# Fitting a helical minibinder to GroES

The surface this binder covers is a patch of loops and neighboring strands, where an aromatic ring sits among acidic, basic and polar side chains. It belongs to the co-chaperonin GroES from a Poribacteria bacterium.

Target sequence: MEFQPLDDRVLVKLLDEPEEQSAGKIIIPETARQPQRRAEVVAVGTDEELKDLIKVGDTILIDQYSDTPITIEGEEFYIVERSGILGVFKKE

Starting sequence of the 82-residue minibinder: SLPRRSAERVVEIADRRFGLSERQRRDLRRDATALAEAAERRPYSNEEFYAFMRDGVNAAKRGGSPEAGTRYFRDKAREVAQ

The predicted pose of the binder on its target:
């Protein structure tokens, strides 16, 4: 990875939710048009507080409309600012 | 409604970033709602709808002003409605 986000930005890859956990029940709710998505952290910006809260490899929840798509070497990633991060998933 | 809720979310994000006046808030809400309504009347996928609204937020960020977002929503709503 050659991209280094600055300040309170985080570089992520969006995660697809497993379809089989839904047992093949297909419901098209309103939220499918406004997804909040889980994402895997690929790189963390330079803000010190951010670096304490979020580590590479963490899974985070991104608020709707808060991502910016970016293509790096033919692969799609997303930039999200701290204000668009709802939380970090914790292990038990 | 979905259009109203989507537009309010856009307004909330823009307000947090720029600090919107009442006029800026009203204008952004109006045109974001118009795009969302236009998109609902067309056979767009959920991902396409999301991208329309996200792109307006990103237009404001890239343009450094809420008016850049309002302009995107207005222009896009007209394009989508055709």
């Amino acid at each position: 990875m050659e991209f280094q986000p600055l300040d309170d930005r985080v570089l992520v890859k969006l995660l697809d939710e497993p379809e089989e956990q839904s047992a093949g029940k297909i419901i098209i709710p309103e939220t499918a048009r406004q997804p909040q998505r889980r994402a895997e952290v690929v790189a963390v910006g330079t803000d010190e507080e951010l670096k304490d809260l979020i580590k590479v490899g963490d899974t985070i929840l991104i608020d709707q409309y808060s991502d910016t798509p970016i293509t790096i070497e033919g692969e799609e990633f997303y930039i999200v600012e701290r204000s668009g991060i709802l939380g970090v998933f914790k292990k038990e | 409604s979905l259009p109203r809720r989507s537009a309010e979310r856009v307004v909330e994000i823009a307000d947090r970033r720029f600090g919107l006046s009442e006029r800026q808030r009203r204008d952004l809400r109006r045109d974001a709602t118009a795009l969302a309504e236009a998109a609902e009347r067309r056979p767009y996928s959920n991902e396409e709808f999301y991208a329309f609204m996200r792109d307006g937020v990103n237009a404001a960020k890239r343009g450094g002003s809420p008016e850049a977002g309002t302009r995107y929503f207005r222009d896009k709503a007209r394009e989508v409605a055709q």

All structures and outcomes here are computed, so rankings describe predicted interface quality without experimental support. Each candidate carries one replacement and is compared with the parent sequence, the best design so far. Target residues are always marked as GroES; all others belong to the binder.

## Helix 1 and the central GroES loop

What does p.Arg9Val do in helix 1? It makes a far poorer predicted binder. Arg9 forms a salt bridge with GroES Asp63 and lies against GroES Gln64 and Tyr65, whereas the valine candidate cannot be placed reliably. A short, uncharged side chain probably lacks the reach and attraction needed here.

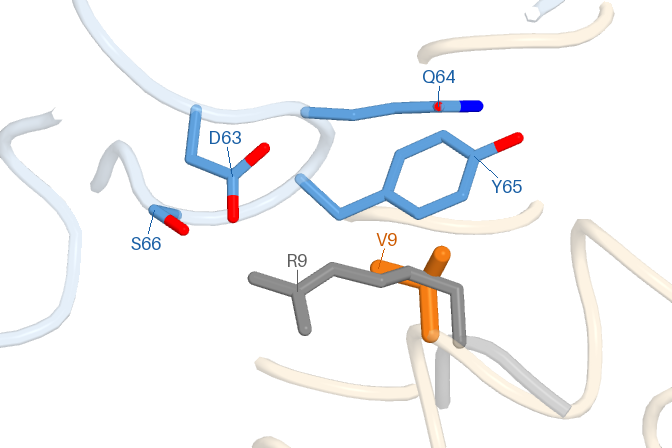
Replacement p.Arg9Val beside GroES Asp63, Gln64 and Tyr65, with the old side chain gray, the new one orange and target residues blue. The close-ups each come from a single predicted structure, whose polar contacts are dashed; the text goes by what most predictions agree on, which may be fewer bonds.

## The face of helix 3

How does p.Tyr50Leu fare in helix 3? It ranks far worse. Tyr50 touches GroES Gln34, Pro35, Gln64, Tyr65 and Asp67, and hydrogen-bonds to GroES Asp67 and the backbone of GroES Tyr65. With leucine, which has neither the broad ring nor the hydroxyl, the binding arrangement becomes uncertain.

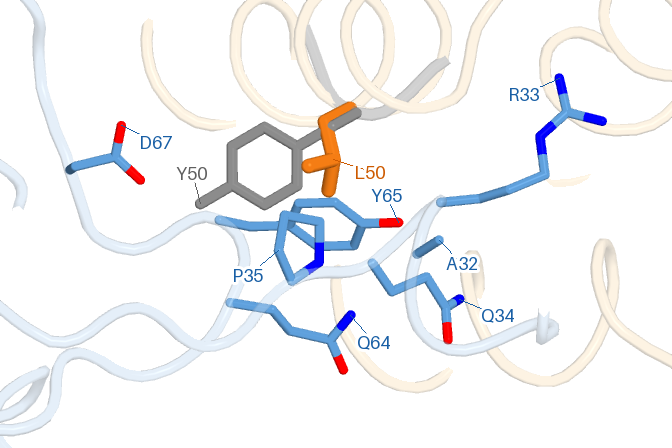
Replacement p.Tyr50Leu, overlaid on the earlier pose, with GroES Gln34, Pro35, Tyr65 and Asp67.

And p.Tyr50Met at the same position? This is also a far poorer predicted binder, with no dependable placement. Methionine is more flexible than leucine, so the two results suggest that hydrophobic bulk cannot stand in for tyrosine's shape and hydrogen bonding.

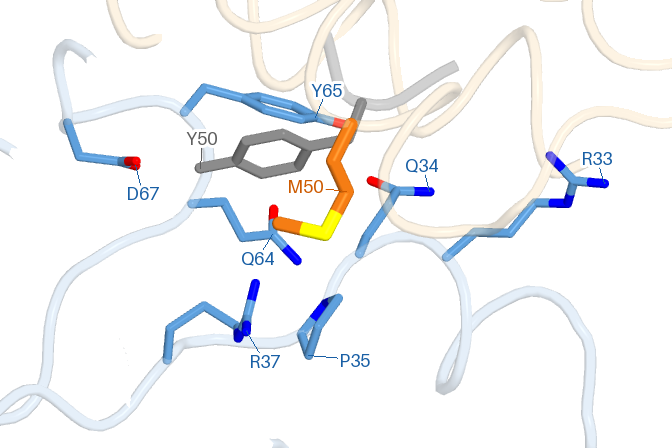
Replacement p.Tyr50Met among GroES Pro35, Gln64, Tyr65 and Asp67.

What about p.Asn58His, farther along helix 3? The candidate ranks far worse. Asn58 rests against GroES Thr68, hydrogen-bonding to it and to the backbone of GroES Asp67. Histidine yields no trustworthy complex, perhaps because its larger ring cannot put polar atoms where the amide does.

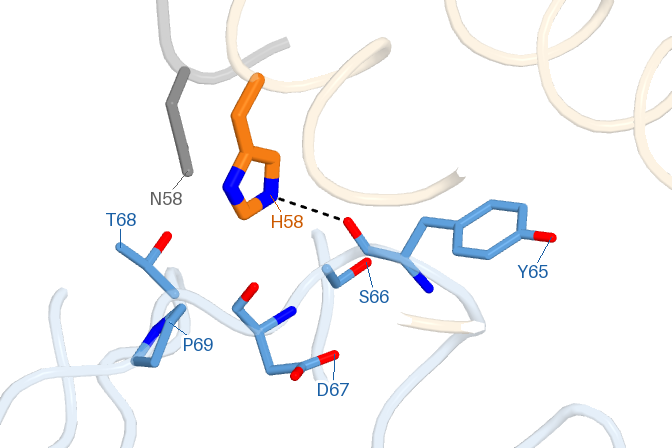
Replacement p.Asn58His next to GroES Asp67, Thr68 and Pro69.

How does p.Val57Tyr compare, one residue earlier? It is a much poorer predicted binder. Val57 only grazes GroES Tyr65, yet tyrosine here leaves the binder's position unresolved. The large ring may crowd the interface, since a light contact need not mean spare room.

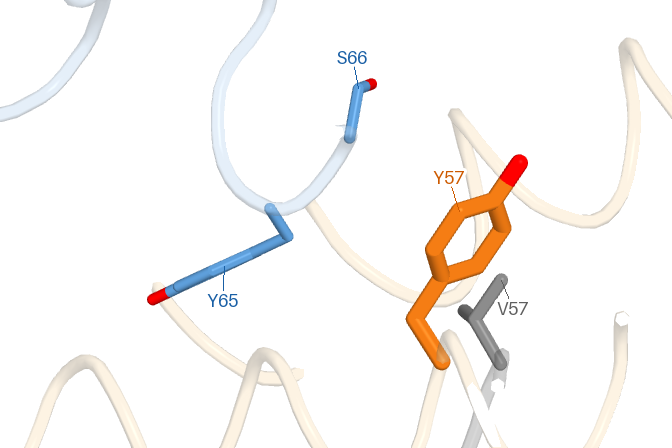
Replacement p.Val57Tyr near GroES Tyr65 and Ser66.

## The basic side chains of helix 1

What happens with p.Arg9Lys? It ranks better and becomes the parent sequence. Lys9 keeps the salt bridge to GroES Asp63 and the contacts with GroES Gln64 and Tyr65, while Lys61 gains a salt bridge to GroES Glu81. Lysine's smaller charged tip may let the binder settle differently, though the local contacts alone do not explain the gain.

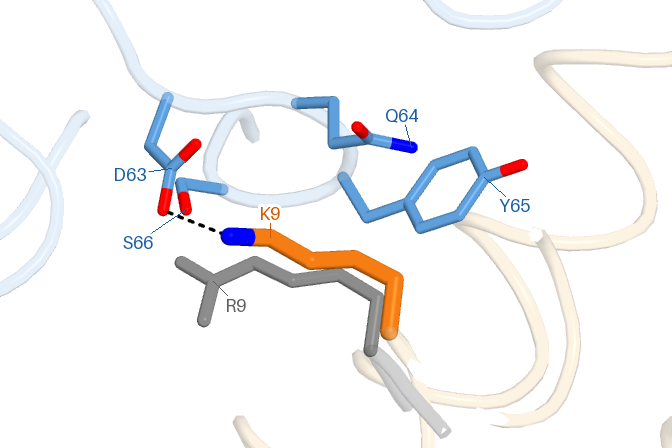
Replacement p.Arg9Lys with GroES Asp63, Gln64 and Tyr65.

Where does p.Lys9Ala leave the design? It ranks far worse, and no clear binding arrangement emerges. Alanine cannot reproduce lysine's bridge to GroES Asp63 and offers little surface to GroES Gln64 and Tyr65. As with valine, lost charge and length are the likely causes.

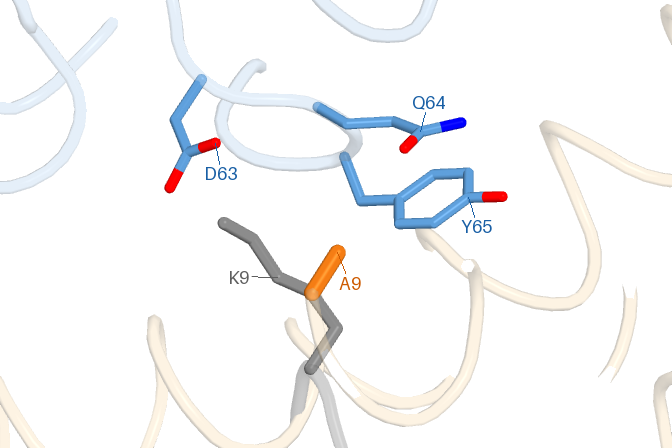
Replacement p.Lys9Ala opposite GroES Asp63, Gln64 and Tyr65.

What follows from p.Arg5Pro, one turn earlier? The result is a far poorer predicted binder. Arg5 pairs with GroES Glu30, while the proline candidate has no reliable placement. Besides removing the charge, proline lacks a backbone amide hydrogen and may distort the helix.

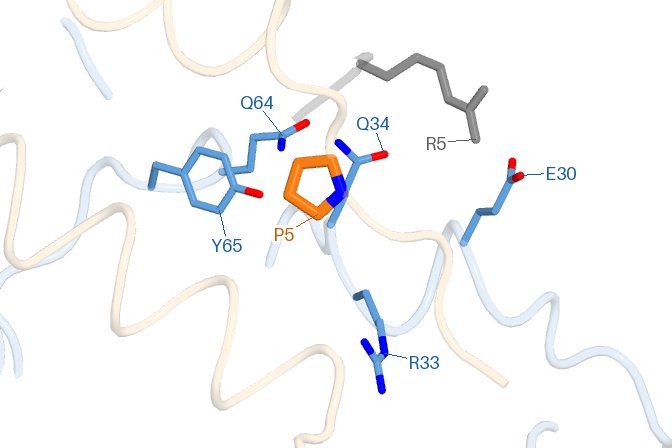
Replacement p.Arg5Pro, overlaid on the earlier pose, with GroES Glu30, Arg33 and Gln34.

## The rim around GroES Glu30 and Arg33

Does p.Tyr44Phe, in the loop before helix 3, change anything? It ranks about the same, so the parent sequence stays. Both residues hydrogen-bond to GroES Arg33 through their backbone, which plausibly makes the hydroxyl dispensable.

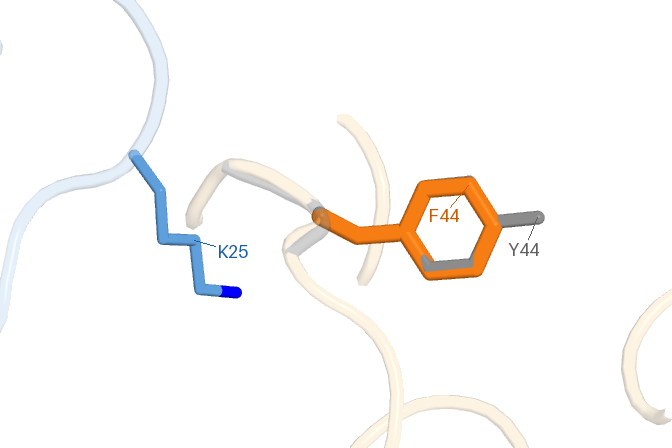
Replacement p.Tyr44Phe near GroES Lys25, with the old binder overlaid on the new pose.

What is the effect of p.Leu2Arg, at the start of helix 1? It gives a better predicted binder and is carried forward alongside Lys9. Leu2 leans on GroES Arg33 and Gln34; Arg2 instead meets GroES Glu30 and forms a salt bridge. Glu47 also gains a bridge to GroES Arg37, while Asn46 loses contact with GroES Ala32 and Lys61 loses its bridge to GroES Glu81. Charge pairing may suit this polar rim better than leucine does.

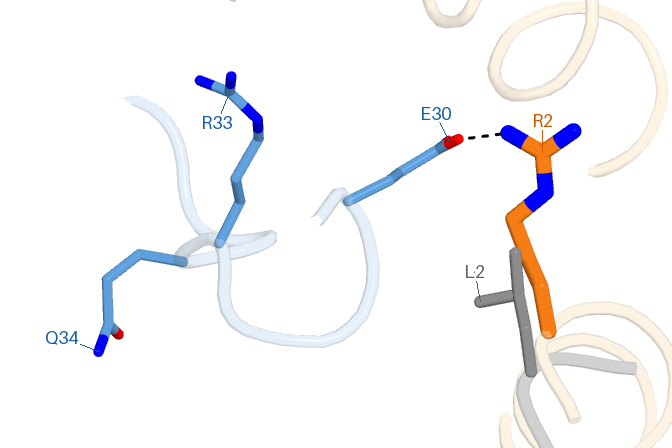
Replacement p.Leu2Arg beside GroES Glu30, Arg33 and Gln34.

## Around GroES Tyr65

How does p.Lys9Arg, restoring the original residue, perform now? It ranks far worse. Arg9 retains the bridge to GroES Asp63 and contact with GroES Tyr65, but both it and Tyr50 lose GroES Gln64, and Asn58 no longer nestles against GroES Thr68. The bulkier tip seems to disturb the wider fit despite having the same charge.

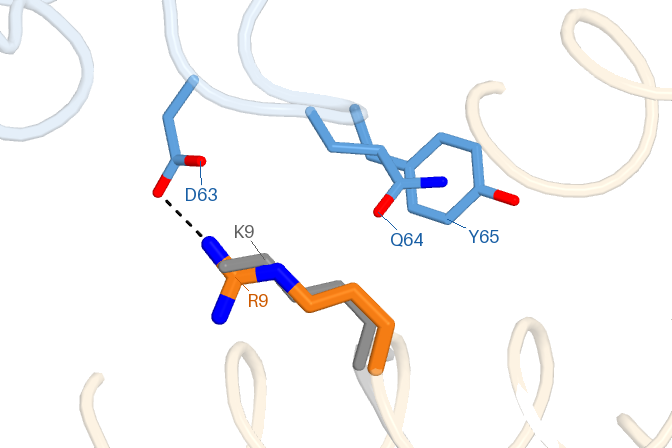
Replacement p.Lys9Arg alongside GroES Asp63, Gln64 and Tyr65.

What comes of p.Ser6Pro in helix 1? It is a poorer predicted binder. Ser6 hydrogen-bonds to GroES Tyr65, which proline merely brushes. Phe49 gains contact with GroES Arg33, apparently too little to offset the lost bond and possible helix strain.

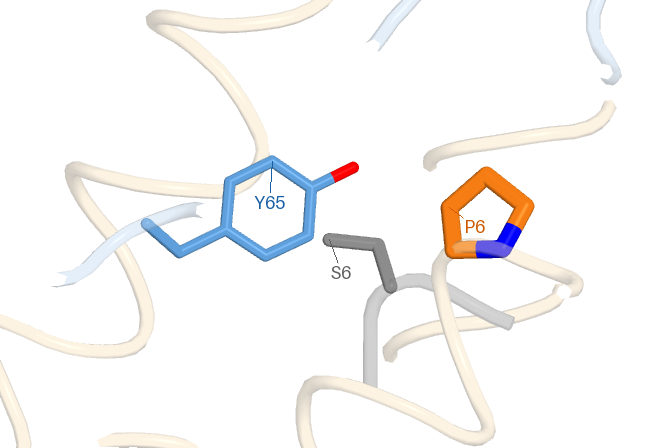
Replacement p.Ser6Pro next to GroES Tyr65.

And p.Phe49Pro in helix 3? This candidate ranks far worse. Phe49 makes only glancing contact with GroES Tyr65, Pro49 has no consistent target partner, and neighboring Tyr50 loses GroES Gln64. Since little direct contact disappears, damage to the helix or the binder's own core is a likelier explanation.

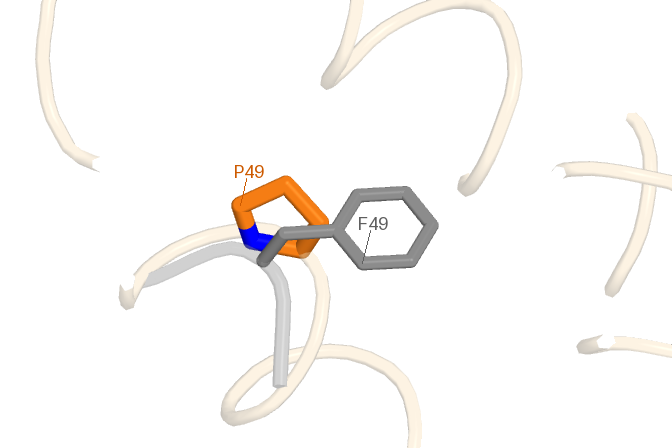
Replacement p.Phe49Pro, with the old binder overlaid on the new pose and no GroES residue close enough to draw.

## The charged edges

How does p.Arg5Ala turn out in helix 1? Its rank is essentially unchanged, and it is not kept. In this parent sequence Arg5 only skims GroES Thr31; alanine makes no lasting contact, and Arg16 gains a bridge to GroES Asp63. This hints that proline's earlier cost here came from the backbone, although that parent sequence lacked Arg2 and used Arg5 to reach GroES Glu30.

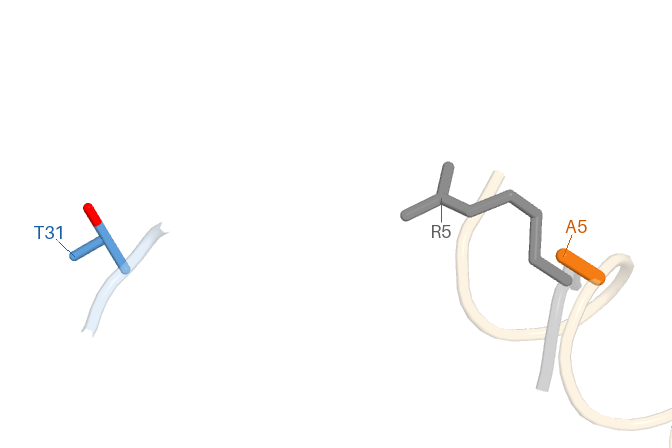
Replacement p.Arg5Ala near GroES Thr31.

What does p.Asn46Glu do, early in helix 3? It ranks better and becomes the parent sequence. Asn46 scarcely reaches GroES Glu30, whereas Glu46 lies against GroES Arg33. Elsewhere, Arg16 gains a bridge to GroES Asp63 and Ile13 loses contact with GroES Tyr65. A negative charge probably suits the nearby arginine, though Glu46 itself forms no modelled salt bridge.

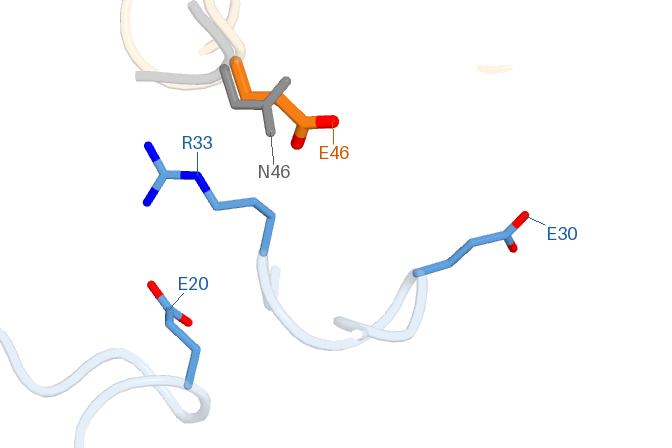
Replacement p.Asn46Glu with GroES Glu20, Glu30 and Arg33.

Where does p.Arg17Gln, late in helix 1, stand? It is a far poorer predicted binder. Arg17 forms a salt bridge with GroES Glu81, and with neutral glutamine the complex is no longer predicted with confidence. That charge pair may secure this end of the helix.

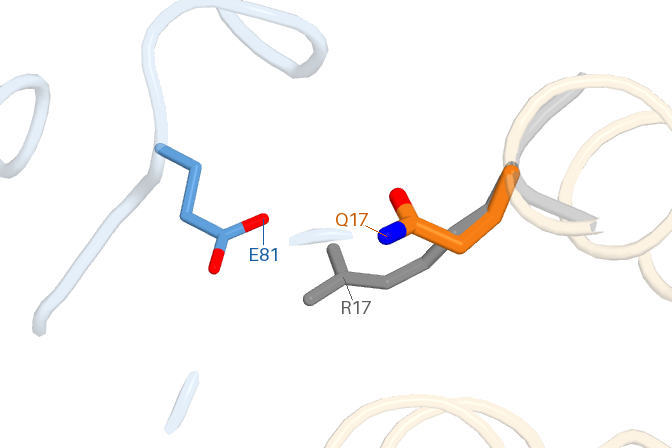
Replacement p.Arg17Gln, overlaid on the earlier pose, with GroES Glu81.

## What this GroES surface wants

The best design combines p.Leu2Arg, p.Arg9Lys and p.Asn46Glu. It ranks far better than the start, and its interface is confidently predicted.

Final sequence: SRPRRSAEKVVEIADRRFGLSERQRRDLRRDATALAEAAERRPYSEEEFYAFMRDGVNAAKRGGSPEAGTRYFRDKAREVAQ

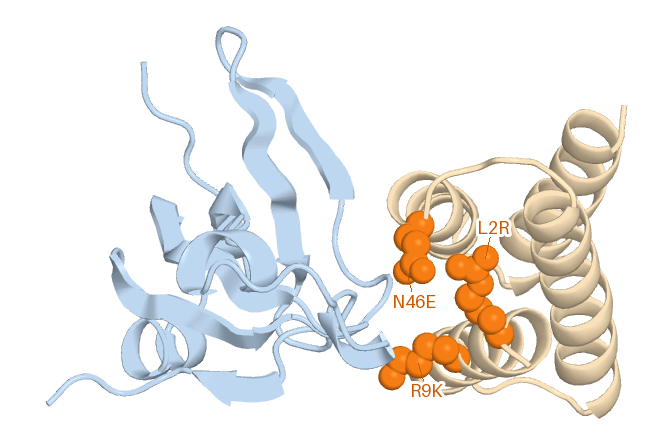
The whole final complex, with GroES pale blue, the binder pale orange and side chains that differ from the start as orange spheres.

The predictions favor surrounding GroES Tyr65 with Ser6, Lys9, Val10, Tyr50, Met53 and Arg54, the last also bridging to GroES Asp67. Among the residues tried, they prefer hydrogen-bonding serine at 6, lysine at 9 to reach GroES Asp63, tyrosine at 50 for its ring and hydroxyl, and compact asparagine at 58. Val10, Met53 and Arg54 are never varied, so their roles rest on modelled contacts alone.

Around that center, the predictions favor complementary charges. Arg17 and Lys61 pair with GroES Glu81 in the final model, Arg16 pairs with GroES Asp63, Glu46 touches GroES Arg33, and Glu47 bridges to GroES Arg33 and Arg37. Arginine is preferred to leucine at 2, although its bridge to GroES Glu30 is not among the final contacts. Alanine at 5 and phenylalanine at 44 are tolerated. The changes predicted to be worth avoiding are proline in the interface helices, a bulky ring at 57, aliphatic substitutes at 50, and loss of positive charge at 9 or 17.